This site asks an antibody to cover a small nonpolar patch on a helix while satisfying the charged side chains around it and the backbone of a neighbouring strand. The target is an ATP-binding protein from Actinomycetes, possibly a single domain of it, and the binder is an antibody Fv. Every structure and effect on binding here is a prediction model's presumably sensible estimate, and nothing is measured.

Target sequence: MEIRIGITNTGRELSFETDEAAADVKKSVASALDSGATHVTFTDNKGNAFIVPTTGLAYVEIGTEESRRVGFVA

Starting design: VH: EVQLVESGGGLVQPGGSLKLSCAASGFTLSDDVINWVRQAPGKGLEWVARIYSKVLYYDTYYADSVKDRFTISRDDSKNTAYLQMNNLKTEDTAVYYCARIFYYGDKKYEYWGQGTLVTVSS VL: QTVVTQEPSLTVSPGGTVTLTCGSSTGAVTGGHYPNWVQQKPGQAPRGLIGSTNSRLSGTPARFSGSLLGGKAALTLSGVQPEDEAEYYCLLAHSSYIVFGGGTKLTVL

Predicted complex (target, then binder):
């Protein structure tokens, strides 16, 4: 499933595929916001880790494969 | 200099409606998870509702006691959160606080407003 | 239905040490419940003291410390002052739902 992370102050977006369940990704982000954690770690389906400062999160979009590629690239 | 200020409380009949506001000053509310917490006279604190920031697309959660009657919302452009209360019952009588209970990132601040009294009585 | 349990009241002498506890009906309290401690004095709004188990919030006196103890969250006051007489609430998060304990009335005699 595709994850898109909006980054504050740069307008950049991180995008990757993960094998994690959507509910688990949402829970991980919510937990960081609730705990005051300084960062959130995401893992893609290739084993890469993305360590994002919590203050650097503008949004976390948890999409389905078909709904997030409706644009012109698809 | 940092404040949360609740408003919109008052006396209302059972079955009535009120909308509470929580205005932030001295800081930007848009990064924060906002909660409403109430306290009935002589009783303890009871969590009512929360709304996440844009990071989680403003996702909302409610206590069972208010689910389907209360709606939490926010307008980040006005630096304000809201609690729409419908079909009020006498057991909803309480002081209502808005609060930033959890902190975000490296900030170790928790803010509570002074509260607004809602009285539901015939 | 989750119940969060605190001692209804505790008494401590000035300069003494007291520990307040916060248990959950779901089982052992862990860091994943993000225990928070809130102080409320009569006629005043609540004030946050400790977040995320043991993190002192800005302005919290050093005599307040938070921990996990015996499957519960704990708030320890060392060197208690008369102004610490208040009601203390813990709160726990369970999957984004928040549950407050019933509160502990701390008397300083």
């Amino acid at each position: 499933m595709e994850i898109r992370i909006g980054i504050t102050n740069t307008g950049r977006e991180l995008s990757f595929e993960t094998d994690e369940a959507a509910a688990d990704v949402k829970k991980s982000v919510a937990s960081a916001l609730d705990s005051g954690a300084t960062h959130v770690t995401f893992t893609d389906n290739k084993g890469n880790a993305f360590i994002v400062p919590t203050t650097g999160l503008a949004y976390v979009e948890i999409g389905t494969e078909e709904s997030r590629r409706v644009g012109f690239v698809a | 200099e940092v404040q949360l200020v609740e408003s919109g409380g008052g006396l209302v009949q059972p079955g009535g409606s009120l909308k509470l506001s929580c205005a932030a000053s001295g800081f930007t509310l848009s990064d924060d998870v906002i909660n409403w917490v109430r306290q009935a006279p002589g009783k303890g604190l009871e969590w009512v509702a929360r709304i996440y920031s844009k990071v989680l697309y403003y996702d909302t959660y409610y206590a069972d006691s208010v689910k389907d009657r209360f709606t939490i919302s926010r307008d980040d452009s006005k630096n304000t959160a809201y609690l729409q209360m419908n079909n009020l019952k006498t057991e909803d009588t309480a002081v209502y606080y808005c609060a930033r209970i959890f902190y975000y990132g490296d900030k170790k601040y928790e803010y509570w407003g002074q509260g607004t009294l809602v009285t539901v009585s015939s | 239905q989750t119940v969060v349990t605190q001692e209804p009241s505790l008494t401590v002498s000035p300069g003494g040490t007291v520990t307040l506890t916060c248990g959950s009906s779901t089982g052992a309290v862990t860091g994943g419940h993000y225990p928070n401690w809130v102080q409320q004095k009569p006629g005043q709004a609540p004030r946050g003291l400790i977040g995320s188990t043991n993190s002192r919030l800005s302005g919290t006196p050093a005599r307040f410390s938070g921990s996990l103890l015996g499957g519960k969250a704990a708030l320890t006051l060392s060197g208690v002052q008369p102004e610490d007489e208040a009601e203390y609430y813990c709160l726990l998060a369970h999957s984004s739902y928040i549950v407050f304990g019933g509160g502990t009335k701390l008397t300083v005699l």

Numbering runs sequentially along each chain rather than by an antibody scheme. Binder residues are labelled VH or VL.

At the start, VH Y52, V55 and L56 gather around target L33, and VH V55 forms a backbone hydrogen bond with target V60. Salt bridges join VH R50 to target D34 and VH D59 to target K26. Each mutant is compared with the working design, the best one so far.

## Mutant 1: VH 54

K to R at VH position 54 leaves predicted binding essentially unchanged. In CDR-H2, the lysine only grazes target A58 and Y59, whereas arginine rests against Y59. A flat guanidinium group suits an aromatic ring, but brings no clear benefit here, and the starting design stays.

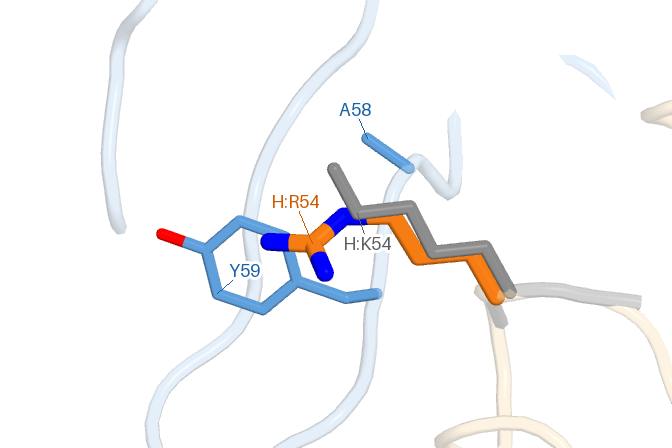
K to R at VH position 54 beside target A58 and Y59, with the old side chain gray, the new one orange and target residues blue. Each close-up shows one of several predicted models, with close polar atoms joined by dashes; the text follows the consensus of the predictions, so the two can differ.

## Mutant 2: VL 52

With S to E at VL position 52, predicted affinity falls sharply. This CDR-L2 serine hydrogen-bonds to the backbone of target S35. Glutamate is longer, charged and without a hydroxyl, so it plausibly fits badly, though the mutant has no reliable pose to confirm this. Serine stays.

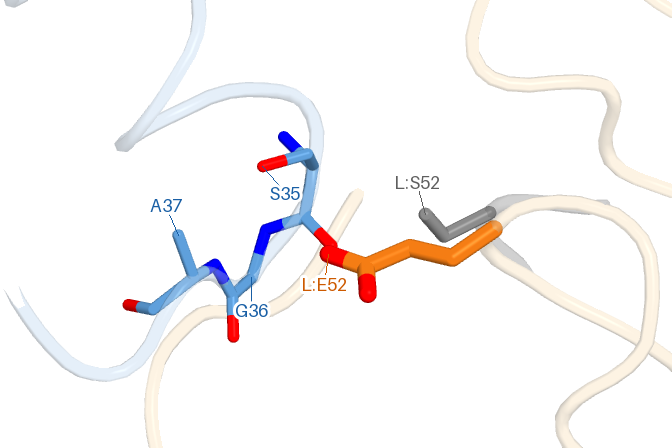
S to E at VL position 52, overlaid on the earlier pose near target S35, G36 and A37.

## Mutant 3: VH 55, 57, 102 and 105

Four VH mutations, V to L at position 55, Y to D at position 57, F to L at position 102 and G to Y at position 105, greatly reduce predicted binding. Beforehand, the valine contacts target L33 and L57, the tyrosine target E61 and the phenylalanine target D34, while the glycine skims the target near G36. The mutant cannot be placed with confidence, and no one mutation can be blamed. All four are dropped.

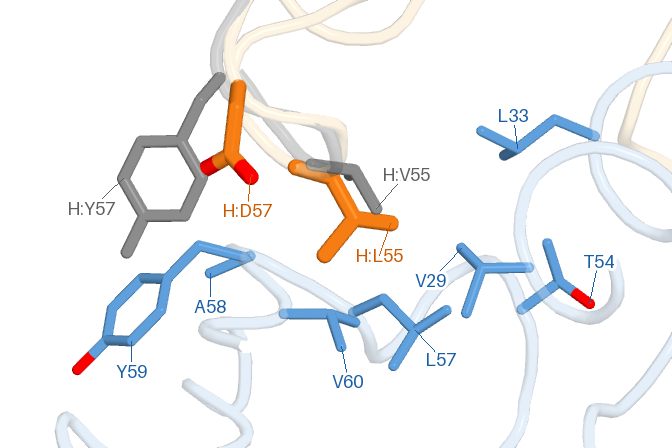
V to L at VH position 55 and Y to D at VH position 57, overlaid on the earlier pose near target L33, L57 and V60.

## Mutant 4: VL 34

Y to H at VL position 34 improves predicted binding. The CDR-L1 tyrosine hydrogen-bonds to target S31 and lies against S31, D34 and S35. Histidine keeps the hydrogen bond and the packing with target D34 and S35. Its smaller ring may suit this polar end of the helix, although no new contact explains the gain. This mutant becomes the working design.

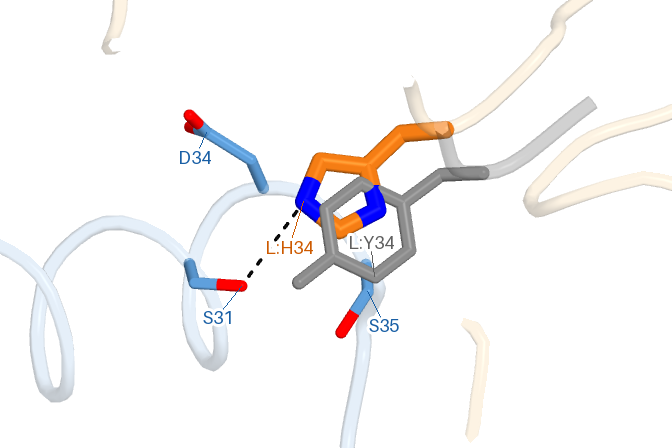
Y to H at VL position 34, with target S31, D34 and S35.

## Mutant 5: VH 33 and VL 34

Combining V to W at VH position 33 with H to I at VL position 34 gives a mutant predicted to bind far worse. No dependable pose emerges. Isoleucine cannot make the histidine's hydrogen bond to target S31, and tryptophan adds bulk in CDR-H1, where valine has no lasting target contact. Either could be responsible, and neither is kept.

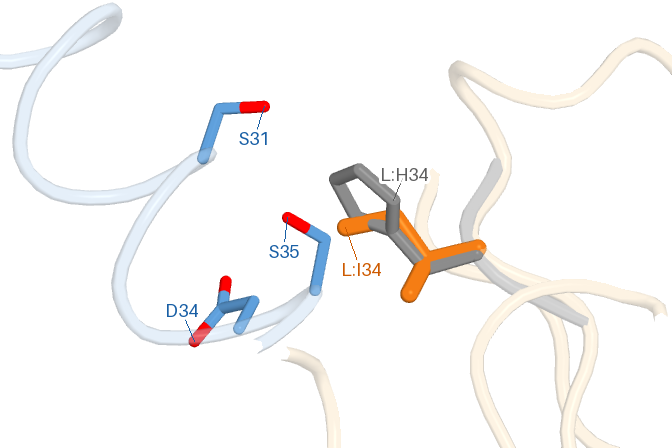
H to I at VL position 34, overlaid on the earlier pose near target S31, D34 and S35.

## Mutant 6: VH 52 and 55

Predicted affinity falls steeply with Y to L at VH position 52 and V to F at VH position 55. The tyrosine covers target A30 and L33 and hydrogen-bonds to D34, a bond leucine cannot supply. Phenylalanine may also be too large for the valine's place beside the target strand. With the pose uncertain, both explanations are inferences, and the pair is discarded.

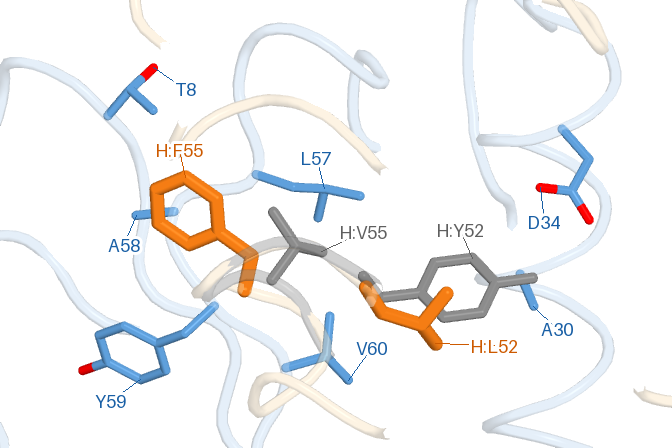
Y to L at VH position 52 and V to F at VH position 55, overlaid on the earlier pose near target A30, D34, L57 and V60.

## Mutant 7: VH 56 and 59, VL 34 and 95

This mutant carries L to Y at VH position 56, D to P at VH position 59, H to E at VL position 34 and S to I at VL position 95, and is predicted to bind much worse. Its placement is unresolved, but there are several suspects. Proline removes the salt bridge to target K26, glutamate brings negative charge near target D34, and tyrosine may crowd the leucine's site on target V29, A30 and L33. The original serine only brushes target K27. None is carried forward.

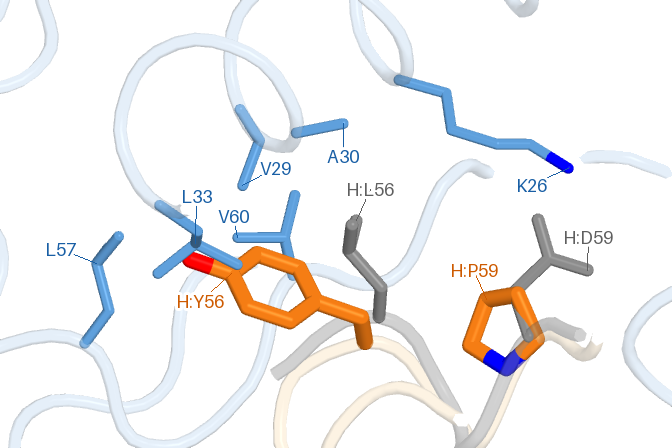
L to Y at VH position 56 and D to P at VH position 59, overlaid on the earlier pose near target K26, V29, A30 and L33.

## Mutant 8: VH 52 and 101

Y to K at VH position 52 plus I to L at VH position 101 strongly reduces predicted binding. There is no trustworthy pose, but VH I101 has no regular target contact, so suspicion falls on the lysine. As in mutant 6, the ring over target A30 and L33 and the hydroxyl bonded to D34 are gone. The working design stands.

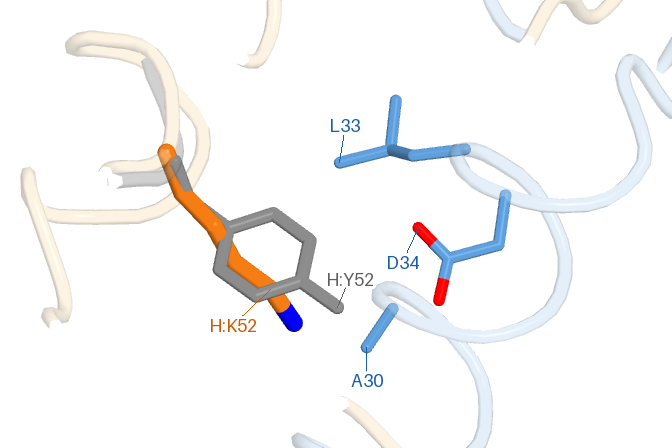
Y to K at VH position 52, overlaid on the earlier pose near target A30, L33 and D34.

## Mutant 9: VH 56 and VL 52

With L to V at VH position 56 and S to G at VL position 52, the Fv is predicted to bind far worse. Leucine spans target V29, A30 and L33, whereas the serine now only grazes target S35. Valine may be too short for that patch, or glycine may loosen CDR-L2; without a reliable pose, the question stays open. Both are rejected.

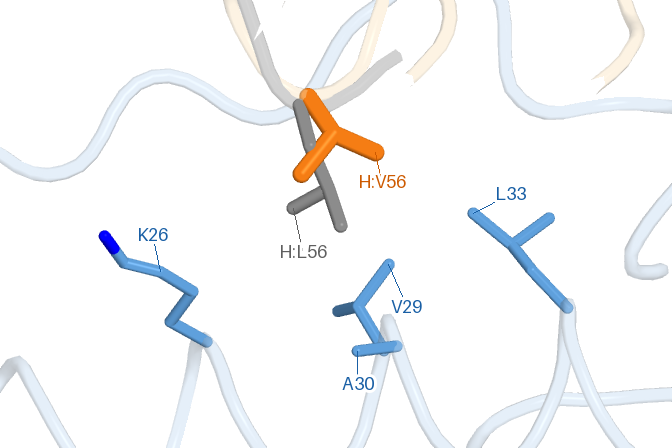
L to V at VH position 56, overlaid on the earlier pose near target V29, A30 and L33.

## Mutant 10: VH 31 and 54

Given D to S at VH position 31 and K to R at VH position 54, predicted affinity rises. Arginine again lies against target Y59, and VH V55 gains a backbone hydrogen bond with target A58. Neither residue at VH position 31 holds a target contact. Since arginine alone is neutral in mutant 1, the gain may depend on an indirect effect of the serine or on the VL H34 now present. Both mutations enter the working design.

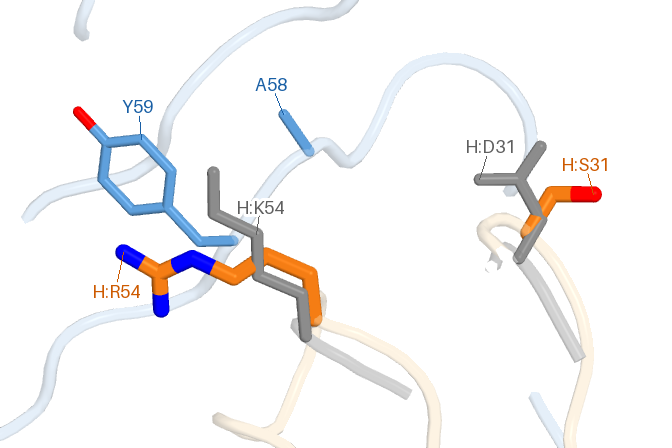
K to R at VH position 54 and D to S at VH position 31, with target A58 and Y59.

## Mutant 11: VH 54, 105 and 110, VL 97

R to G at VH position 54, G to K at VH position 105, E to A at VH position 110 and Y to T at VL position 97 together reduce predicted binding. Glycine gives up the packing against target Y59, and the other new residues make no persistent target contact. VH Y61 gains a hydrogen bond to target K26, apparently without compensating. Losing arginine is a plausible cause but is not isolated, and the set is dropped.

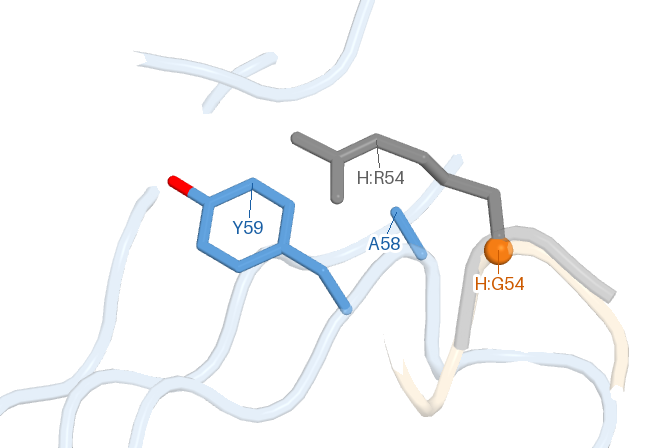
R to G at VH position 54, with target A58 and Y59.

## Mutant 12: VH 33, 55, 103 and 105

In VH, V to T at position 33, V to I at position 55, Y to P at position 103 and G to S at position 105 yield a mutant predicted to bind better. Isoleucine reaches target L33 as well as L57, keeping the backbone bond to V60 but losing that to A58. Proline lightly touches target L33 and G36, while threonine and serine have no stable target contact. Fuller nonpolar packing or a stiffer CDR-H3 could contribute, but the credit is shared, and all four are kept.

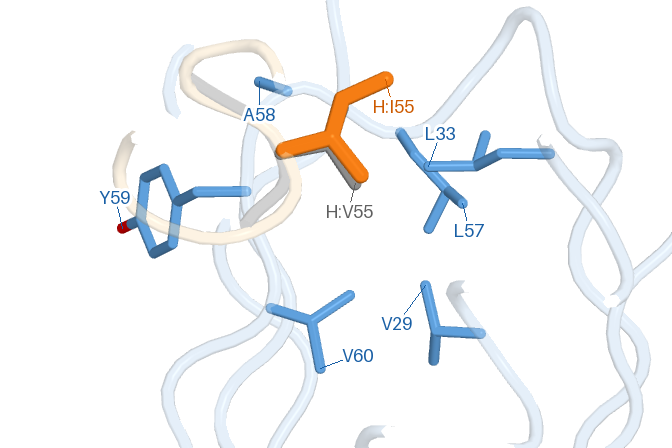
V to I at VH position 55, with target L33, L57, A58 and V60.

## Mutant 13: VH 55 and 102

After I to V at VH position 55 and F to I at VH position 102, predicted affinity falls. Valine still contacts target L33 and L57 and recovers the backbone bond to A58. VH I102, however, loses the phenylalanine's contact with target D34, against which VH Y52 now packs. The missing ring seems the likelier cause, and neither mutation is adopted.

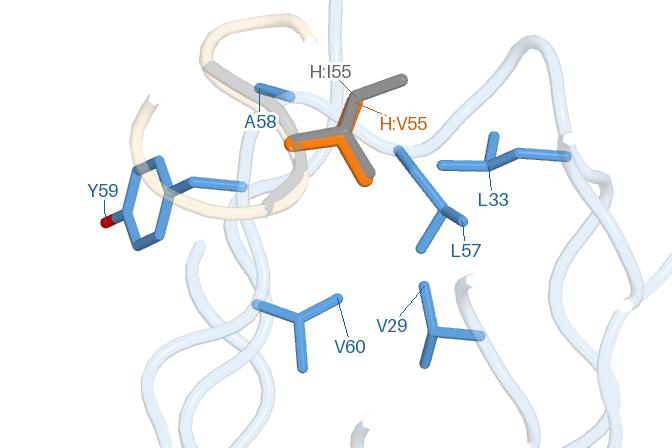
I to V at VH position 55, with target L33, L57, A58 and V60.

## Mutant 14: VH 55 and 104

Pairing I to V at VH position 55 with Y to Q at VH position 104 leaves predicted binding about the same. Glutamine loses the tyrosine's packing against target L33 and T54 and its hydrogen bonds to the T54 and T55 backbone, while VH S105 picks up target T38. The contacts do not explain why this costs so little. Valine behaves as in mutant 13, which again points to VH position 102 for that decline. The working design is retained.

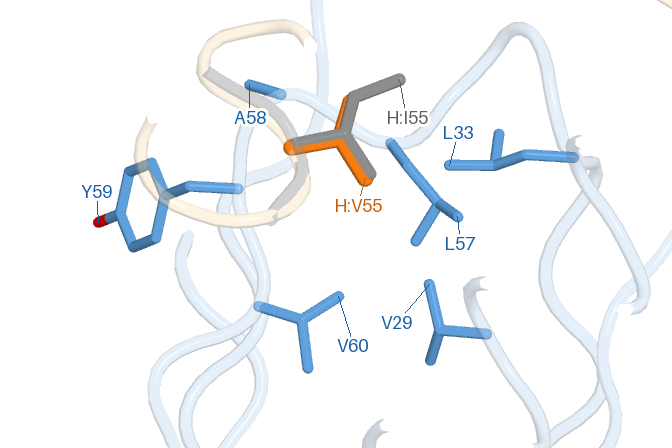
I to V at VH position 55, among target V29, L33, L57 and V60.

## Mutant 15: VH 102

On its own, F to L at VH position 102 greatly reduces predicted binding. Leucine still touches target D34, but the pose moves. VH Y104 loses its hydrogen bond to the target T54 backbone, and VL H34 loses both its bond and its packing with target S31. Together with mutant 13, this suggests that the aromatic ring seats the interface in a way these aliphatic side chains cannot. Phenylalanine stays.

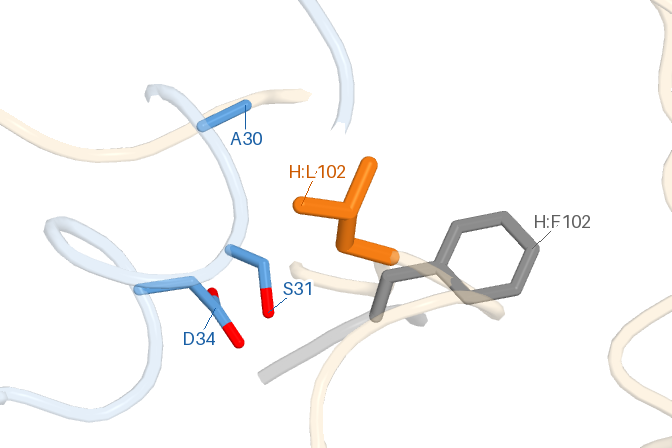
F to L at VH position 102, with the old binder overlaid on the new pose near target A30, S31 and D34.

## Mutant 16: VH 106 and 110

D to G at VH position 106 with E to T at VH position 110 improves predicted binding. Neither acidic residue holds a target contact, nor does the new threonine. Glycine forms a backbone hydrogen bond with target G36, and VH S105 gains a hydrogen bond to target T54. Glycine's flexibility may let CDR-H3 settle closer, though removing negative charge could also help. Both mutations are carried forward.

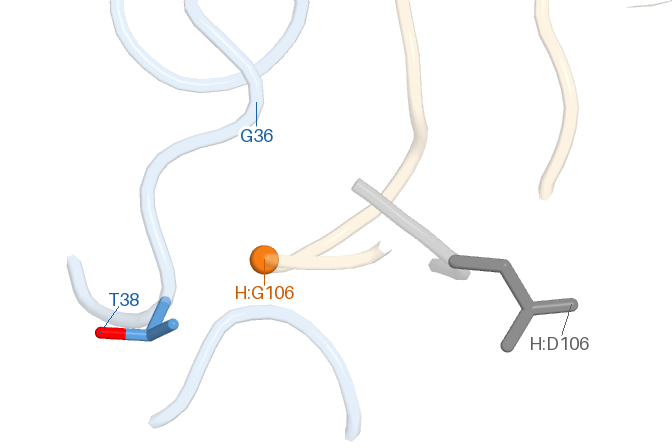
D to G at VH position 106, with the old binder overlaid on the new pose near target G36 and T38.

## Mutant 17: VH 57

With Y to S at VH position 57, predicted affinity holds roughly level. Tyrosine lies along target Y59, V60 and E61, whereas serine scarcely reaches V60. That packing therefore seems to contribute little. The working design keeps its tyrosine.

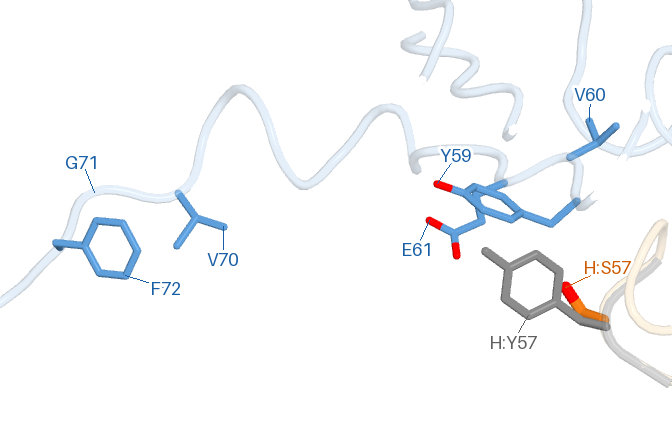
Y to S at VH position 57, with target Y59, V60 and E61.

## Mutant 18: VH 56 and VL 96

L to M at VH position 56 and S to I at VL position 96 give a mutant predicted to bind worse. Methionine keeps the contacts with target V29, A30 and L33 and adds K26, while isoleucine presses against target A30, which serine only skims. The added contacts do not explain the decline, though methionine's flexibility or crowding near target A30 might. Neither mutation is kept.

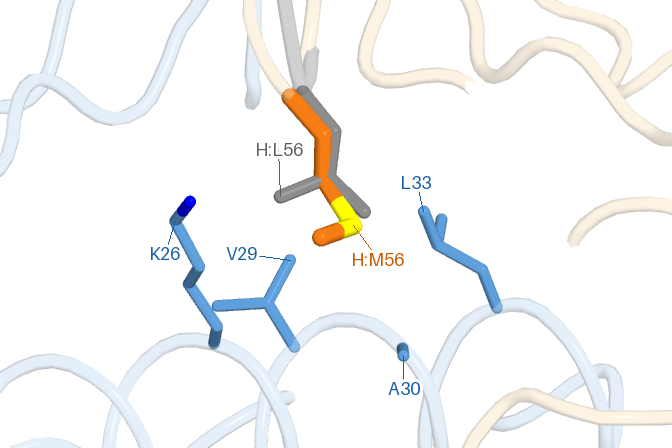
L to M at VH position 56, with target K26, V29, A30 and L33.

## The resulting design

Mutant 16 is the best overall, predicted to bind far better than the start through a confidently modelled interface. Its new residues are VL H34 and VH S31, T33, R54, I55, P103, S105, G106 and T110.

Final design: VH: EVQLVESGGGLVQPGGSLKLSCAASGFTLSSDTINWVRQAPGKGLEWVARIYSRILYYDTYYADSVKDRFTISRDDSKNTAYLQMNNLKTEDTAVYYCARIFPYSGKKYTYWGQGTLVTVSS VL: QTVVTQEPSLTVSPGGTVTLTCGSSTGAVTGGHHPNWVQQKPGQAPRGLIGSTNSRLSGTPARFSGSLLGGKAALTLSGVQPEDEAEYYCLLAHSSYIVFGGGTKLTVL

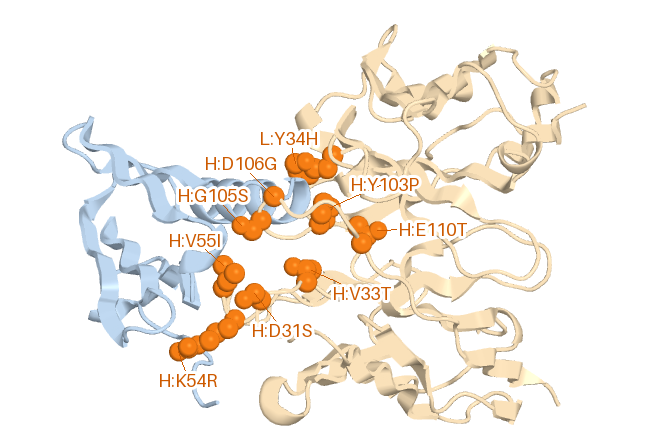
The whole final complex, with the target pale blue, the binder pale orange and side chains that differ from the start as orange spheres.

## What this target wants

The predictions favor a nonpolar CDR-H2 surface over target V29, A30, L33 and L57, with leucine at VH position 56 and isoleucine or valine at VH position 55, whose backbone pairs with target V60. Around target D34, they favor the VH R50 salt bridge, tyrosine at VH position 52, phenylalanine at VH position 102 and histidine at VL position 34, which also bonds to target S31. Single mutations support the last two choices directly, while VH R50 is never varied.

At the edges, the favored design has VH R54 against target Y59, VH D59 paired with target K26, and small residues at VH positions 105 and 106 hydrogen-bonding to target T54 and G36. The tyrosines at VH positions 57 and 104 appear more replaceable than their contacts suggest.

The clearest things to avoid are leucine at VH position 102 and glutamate at VL position 52. Every mutant that replaces VH Y52 or L56, or puts leucine or phenylalanine at VH position 55, is also predicted to bind worse, though always alongside other mutations.